Client: The target is a hemerythrin-like metal-binding domain-containing protein from Gammaproteobacteria: MPLMDWSDAYQLGLPLMDDTHQEFVALVNKTHDANNADFKVLFTELLTHTQAHFDKENQLMVATKFPALGEHQAEHQRVINELKQFKQRVDKGMISFGRAYIKDRLPEWFALHTKTMDSALAVHLQRVNYSA

The starting antibody Fv, numbered sequentially along each chain, is: VH: QVQLVQSGAEVRKPGASVTVSCKTSGYTFTNSIIVWVRQAPGQGLEWMGVIYVRVDSSYFAQKFKGRVTLTRDTSTSTVFMELSSLRSDDTAIYYCARLNNSVTKKGYTRNLEFWGQGTLVTVSS VL: DIVMTQSPLSLPVTPGEAASISCRSSQSLLGIEGNNSLDWYLQKPGQSPQLLIYLVSNRHTGVPHRFSGSGSGTEFTLKISRVEAEDVGVYYCMQNRYPPTFGQGTKVEIK

Predicted complex (target, then binder):
Amino acid sequence: MPLMDWSDAYQLGLPLMDDTHQEFVALVNKTHDANNADFKVLFTELLTHTQAHFDKENQLMVATKFPALGEHQAEHQRVINELKQFKQRVDKGMISFGRAYIKDRLPEWFALHTKTMDSALAVHLQRVNYSA
Amino acid sequence: QVQLVQSGAEVRKPGASVTVSCKTSGYTFTNSIIVWVRQAPGQGLEWMGVIYVRVDSSYFAQKFKGRVTLTRDTSTSTVFMELSSLRSDDTAIYYCARLNNSVTKKGYTRNLEFWGQGTLVTVSS
Amino acid sequence: DIVMTQSPLSLPVTPGEAASISCRSSQSLLGIEGNNSLDWYLQKPGQSPQLLIYLVSNRHTGVPHRFSGSGSGTEFTLKISRVEAEDVGVYYCMQNRYPPTFGQGTKVEIK
């Protein structure tokens, strides 16, 4: 069984966000299952993917004047900083710190963030008839 | 067992509208993502759009924007596709399909595992 | 939109012979996680399409082992090692990134 199962509750009803979230979940699972040699590379790819995803969401929030932009962007920055800190440890060979983060912290955060903050953004984008 | 059962064949004149229904069973309706695909006689498959039942959001291929509406009725577990301003080149079989939206050890999928039987819509004067 | 181009569009085969169908995408389908978002469907005469292969090479439940898929990036192939009469129909590749798009179809016939 994969580390993260895709749940119907993660489906926001926005194809581009849902696609990116599926890619994120798939990449987290692949990183979790990787041997030590591949783990470092995949962790970096996860950080890069997550940053690009957050940048796109931030652009959507700015373009559509999302009321909770500040709170959402702050949470994005917090997670990116966290990923960067763990990447530094992984780069120095402390793989177990990265593995624990992937296994224990990141899935719980994703579930909550998707169901709360991303869901609110998705509802907002639908209300303003966004069709990017 | 997942099933999608579509309404029967329709005949319309140019300029009219048509509604095709897609009744679902065998899974939780509100979690469904239903895709619409059409196939003109002798032609290939053409993706038209998608409805996310839980949040009632819909998205369409650019070609169909402004002419197609997707709606749902949760009390009957049914999705409806309405195509307006019909033209003779809208003659086709219209399919609904359920999107299998999952992540496995082999990667993520967005495939069309379950299909309705199709509904022929004929547009002629 | 990503354009999917199939070849050949018509493929007459003798039962027991191999068949090969090519699918080419206008953009790479390779995701950052290393998987390609490419599926294959078969539409038998008078029937709805059915899922055959997902993620390039994985057979859907109940699909015979004579069907295999391969490829990466922009080039993908479906092979039928020994065509049987029941394999007649139109084969479609589909890329599944938004918005999804189909190839033109390849009609496989027994000659």
């Amino acid at each position: 069984m994969p580390l993260m199962d895709w749940s119907d509750a993660y489906q926001l009803g926005l194809p581009l966000m849902d696609d990116t979230h599926q890619e994120f979940v798939a990449l987290v699972n692949k990183t979790h299952d990787a041997n030590n040699a591949d783990f470092k590379v995949l962790f970096t790819e996860l950080l890069t993917h997550t940053q690009a995803h957050f940048d796109k969401e931030n652009q959507l929030m700015v373009a559509t004047k999302f009321p909770a932009l500040g709170e959402h962007q702050a949470e994005h920055q917090r997670v990116i900083n966290e990923l960067k800190q763990f990447k530094q440890r992984v780069d120095k060979g402390m793989i177990s710190f990265g593995r624990a983060y992937i296994k224990d912290r990141l899935p719980e955060w994703f579930a909550l963030h998707t169901k709360t903050m991303d869901s609110a953004l998705a509802v907002h984008l639908q209300r303003v008839n966004y069709s990017a | 067992q997942v099933q999608l059962v579509q309404s029967g064949a329709e005949v319309r004149k140019p300029g009219a509208s048509v509604t095709v229904s897609c009744k679902t069973s065998g899974y939780t309706f509100t979690n469904s993502i239903i895709v619409w695909v059409r196939q003109a006689p002798g032609q290939g498959l053409e993706w038209m759009g998608v409805i996310y039942v839980r949040v009632d959001s819909s998205y369409f291929a650019q070609k169909f924007k402004g002419r197609v509406t997707l709606t749902r009725d949760t009390s009957t577990s049914t999705v409806f596709m309405e195509l307006s301003s019909l033209r003779s080149d809208d003659t086709a079989i219209y399919y609904c399909a359920r999107l299998n939206n999952s992540v496995t050890k082999k990667g993520y999928t967005r495939n069309l595992e379950f299909w309705g039987q199709g509904t022929l819509v004929t547009v002629s004067s | 939109d990503i354009v999917m181009t199939q070849s050949p569009l018509s493929l007459p085969v003798t039962p027991g012979e191999a068949a090969s169908i090519s699918c080419r995408s206008s953009q790479s389908l390779l995701g950052i996680e290393g998987n390609n978002s490419l599926d294959w469907y078969l539409q038998k005469p008078g029937q709805s399409p059915q899922l055959l292969i997902y993620l390039v090479s994985n057979r859907h439940t109940g699909v015979p082992h004579r069907f295999s898929g391969s490829g990466s990036g922009t080039e993908f192939t479906l092979k039928i090692s020994r065509v049987e009469a029941e394999d007649v129909g139109v084969y479609y590749c589909m890329q599944n990134r938004y918005p999804p798009t189909f190839g033109q179809g390849t009609k496989v016939e027994i000659k």

Consultant: Every structure and outcome here is a computed prediction, not a laboratory measurement.

Client: For the first round, does heavy K105R help, hurt or make no difference?

Consultant: It is predicted to be about neutral. The CDR-H3 lysine rests against target M1. Arginine keeps that contact, hydrogen-bonds to M1's backbone and reaches target P2, without evident benefit. The starting design remains the incumbent.

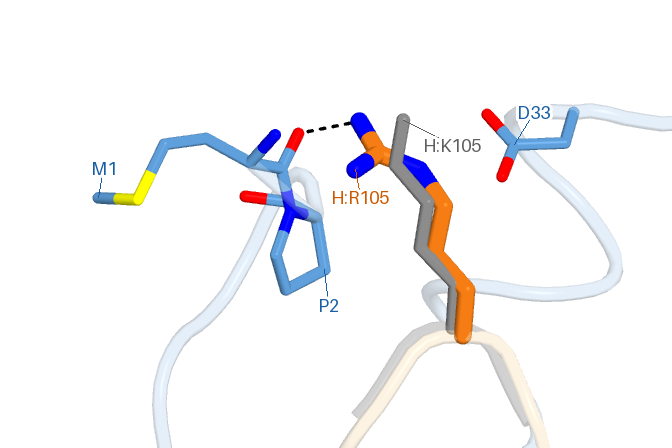
Heavy K105R is shown near target M1, P2 and D33, with the old side chain gray, the new one orange and target residues blue. Dashes in these pictures mark polar contacts in a single prediction; only those that persist from model to model count as bonds in the text.

Client: Does heavy S57Y reduce the antibody's hold?

Consultant: Yes, the predicted hold is greatly reduced. This CDR-H2 serine hydrogen-bonds to the backbone of target G13 and touches target Q126. With tyrosine, no reliable binding arrangement emerges, perhaps because the ring is too bulky. Serine stays.

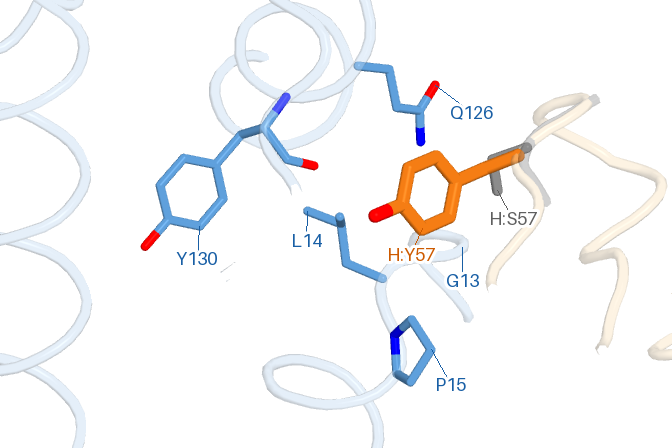
Heavy S57Y is overlaid on the earlier design's pose, beside target G13, P15 and Q126.

Client: Suppose heavy V55R is introduced. What happens to binding?

Consultant: It is predicted to improve. The CDR-H2 valine only grazes the target. Arginine lies against target L12 and hydrogen-bonds to its backbone and to target S119, while its own backbone bonds to target Q126. That polar reach seems to outweigh losing heavy R54's bond to target Q11 and heavy S57's contact with Q126. This variant becomes the incumbent.

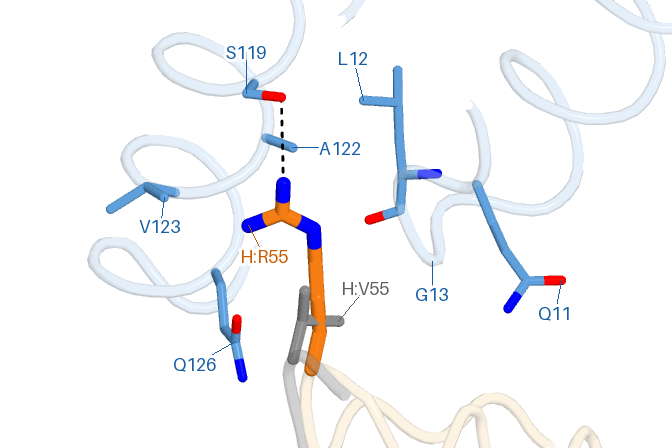
Heavy V55R is shown with target L12, S119 and Q126.

Client: Does binding survive heavy R110K intact?

Consultant: No, modelled binding weakens. In CDR-H3, lysine preserves arginine's salt bridge to target D19, but loses the packing there and the hydrogen bond to target Q22. Charge alone apparently cannot replace arginine's broad, hydrogen-bonding tip, so arginine stays.

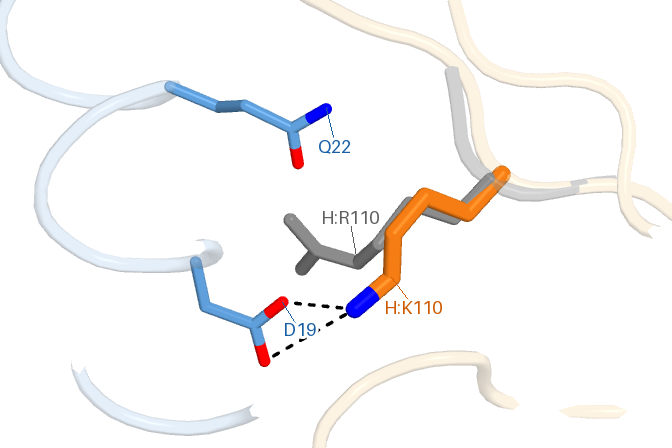
Heavy R110K is shown with target D19 and Q22.

Client: With light G34I, is binding tightened or loosened?

Consultant: Loosened, according to the prediction. The CDR-L1 glycine just brushes target K30, whereas isoleucine presses against target A26 and K30. However, light E33 loses its A26 contact and its backbone bond to K30, and sits near the similarly charged target E45. Light I32 also trades target H49 for A26. The added bulk probably shifts the loop, and glycine is kept.

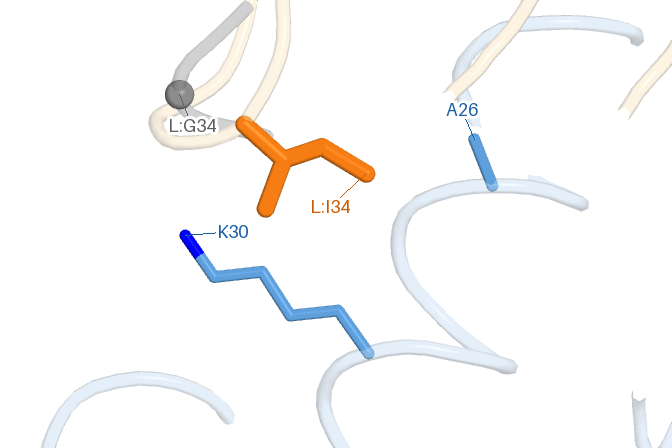
Light G34I is shown with target A26 and K30.

Client: Does light Y98R enhance affinity over the incumbent?

Consultant: No, predicted affinity is sharply diminished. This CDR-L3 tyrosine covers target P15 and L16, a nonpolar patch that plausibly suits a ring better than a charge. The arginine variant cannot be placed confidently on the target and is dropped.

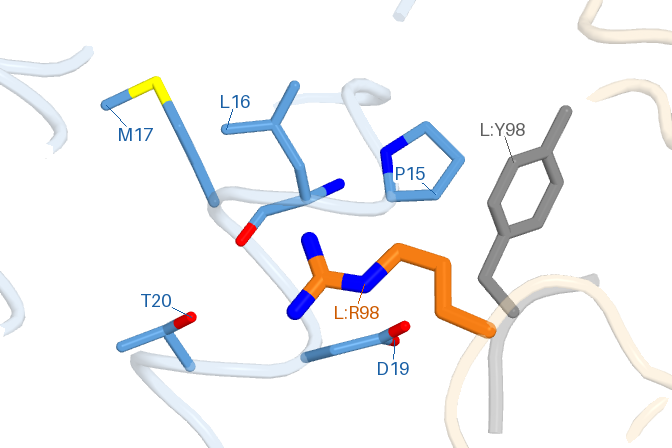
Light Y98R is shown with target P15, L16 and D19.

Client: How would you rate heavy S57T?

Consultant: It hurts predicted binding. Threonine keeps serine's bond to the backbone of target G13 and adds contact with target Q126, while heavy K105 gains a salt bridge to target D33. These contacts do not explain the decline. Serine stays.

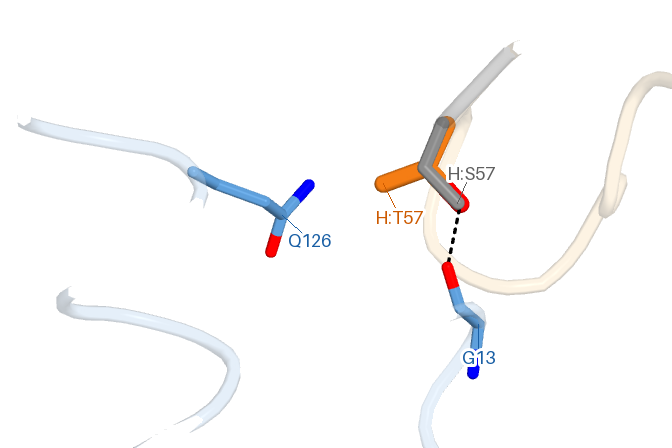
Heavy S57T is shown with target G13 and Q126.

Client: Does light I32K lessen the grip on the target?

Consultant: Yes, the modelled grip is much weaker. In the incumbent, this CDR-L1 isoleucine nestles against target L27 and H49. Lysine yields no trustworthy complex, suggesting that the spot prefers nonpolar packing to a flexible, charged chain. The mutation is discarded.

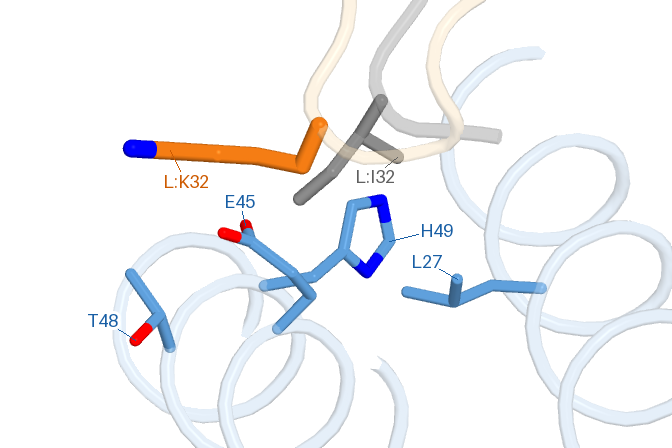
Light I32K is shown with target L27, E45 and H49.

Client: What would happen with heavy R55Y?

Consultant: Binding is expected to weaken. Tyrosine lies along target Q11, L12 and G13 and bonds to Q11's backbone, but gives up the hydrogen bonds to target L12, S119 and Q126. The new packing appears not to compensate, so arginine remains.

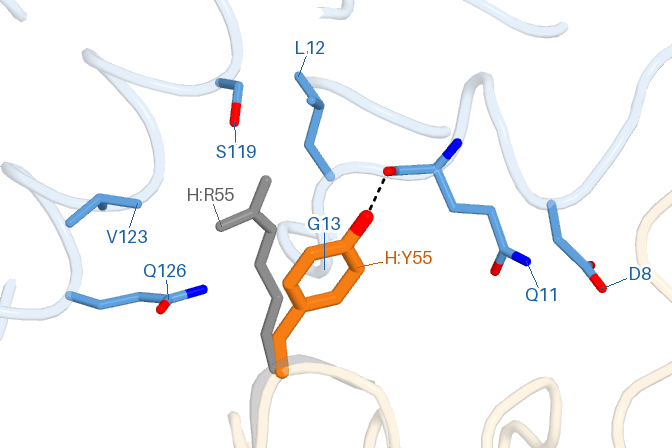
Heavy R55Y is shown with target Q11, L12, G13 and S119.

Client: Does binding come through heavy R55L intact?

Consultant: No, it is predicted to weaken severely, with no dependable bound structure. Leucine is shorter than arginine and its side chain cannot hydrogen-bond, so it presumably cannot replace the links to target L12 and S119. The incumbent stands.

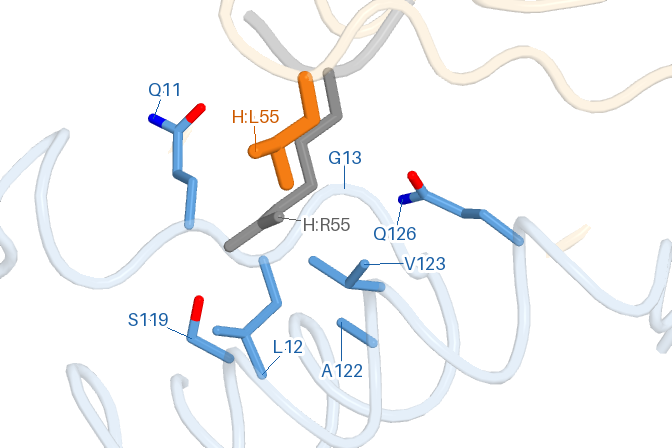
Heavy R55L is shown with target L12, S119 and Q126.

Client: Does heavy N101Y tighten or loosen binding?

Consultant: It tightens it greatly in the prediction. The incumbent's CDR-H3 asparagine hardly reaches target W6, Q11 and Q22. Tyrosine fits against target W6, D18 and Q22, hydrogen-bonding to the backbones of target D18 and D19 and to D19's side chain. It likely fills underused space with its ring while anchoring its hydroxyl.

Nearby, heavy R110 gains a salt bridge to target E23, although heavy V103 loses contact with target Q22 and A26. This is the new incumbent.

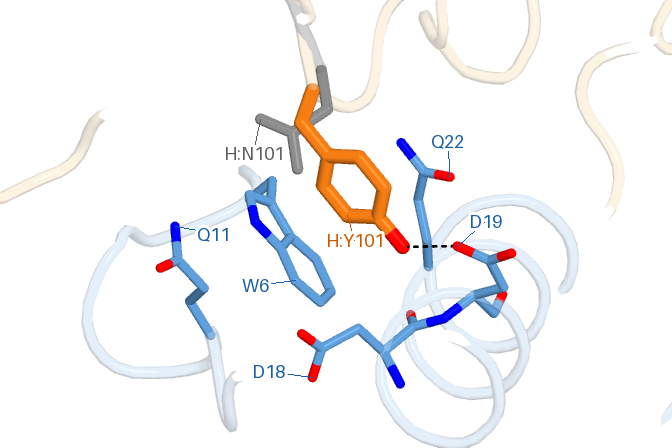
Heavy N101Y is shown with target W6, D18, D19 and Q22.

Client: Does the heavy Y52H variant show higher affinity than that incumbent?

Consultant: No, computed affinity is far lower. The CDR-H2 tyrosine spans target Q11, G13 and P15. Histidine gives no convincing placement, possibly because its smaller, more polar ring cannot cover that stretch. Tyrosine is retained.

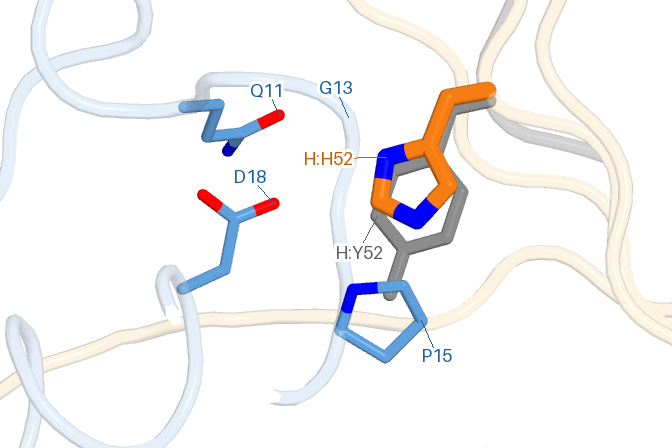
Heavy Y52H is shown with target Q11, G13 and P15.

Client: Is heavy Y59S helpful, harmful or neutral?

Consultant: Harmful to predicted binding. This CDR-H2 tyrosine contacts target G13, L14, P15 and A132 and bonds to G13's backbone. Serine keeps only the P15 contact. Heavy R55 also exchanges its bonds to target L12 and Q126 for a bond to target Q11's backbone, so the ring may help position its neighbours. Tyrosine stays.

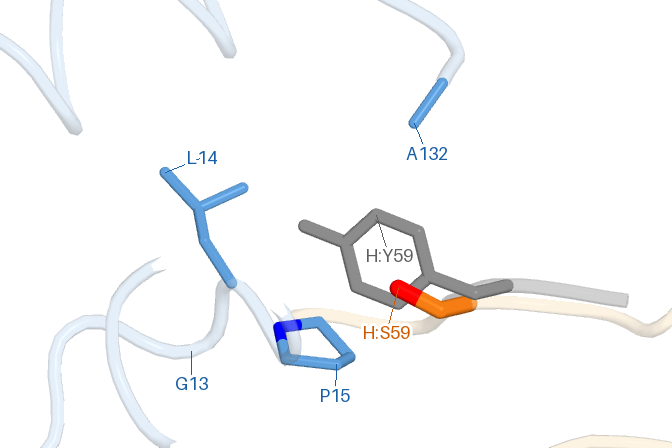
Heavy Y59S is shown with target G13, L14, P15 and A132.

Client: Does heavy R110I reduce how well the antibody holds on?

Consultant: Yes, the predicted hold drops steeply. Arginine now forms salt bridges with target D19 and E23 and hydrogen-bonds to target Q22 and D19's backbone. Isoleucine's side chain can do none of this, which may be why no credible complex appears. The incumbent is unchanged.

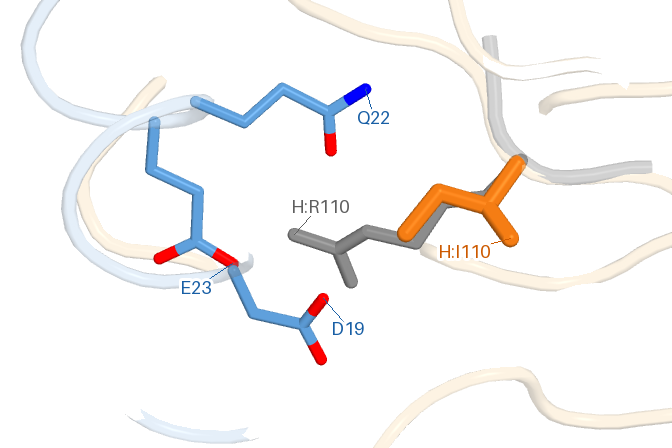
Heavy R110I is overlaid on the earlier design's pose, beside target D19, Q22 and E23.

Client: Which design is best overall?

Consultant: The one carrying heavy V55R and heavy N101Y. Its interface is confidently modelled, and it is predicted to bind far better than the start: VH: QVQLVQSGAEVRKPGASVTVSCKTSGYTFTNSIIVWVRQAPGQGLEWMGVIYVRRDSSYFAQKFKGRVTLTRDTSTSTVFMELSSLRSDDTAIYYCARLNYSVTKKGYTRNLEFWGQGTLVTVSS VL: DIVMTQSPLSLPVTPGEAASISCRSSQSLLGIEGNNSLDWYLQKPGQSPQLLIYLVSNRHTGVPHRFSGSGSGTEFTLKISRVEAEDVGVYYCMQNRYPPTFGQGTKVEIK

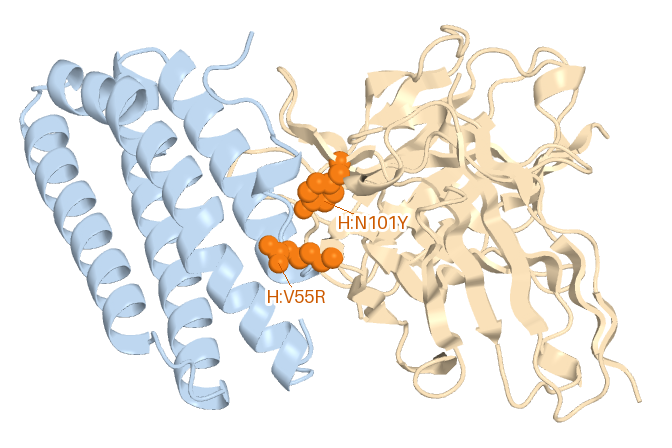
The whole final complex is shown with the target pale blue, the binder pale orange and side chains that differ from the start as orange spheres.

Client: What does this target want from a binder?

Consultant: The predictions favor side chains that combine packing with hydrogen bonding. Against the target's acidic helical stretch, spanning D18, D19, Q22 and E23, that means tyrosine at heavy 101 and arginine at heavy 110. Along target Q11 to P15, they favor tyrosines at heavy 52 and 59, a small serine at heavy 57, and arginine at heavy 55, which also reaches target S119. Light Y98 and light I32 supply nonpolar packing.

They argue against shrinking those CDR-H2 rings, replacing either arginine, enlarging heavy 57 or light 34, and placing positive charge at light 32 or 98. Heavy 105 tolerates lysine or arginine. Extra contacts alone do not ensure better predicted binding, particularly when neighbouring residues lose theirs.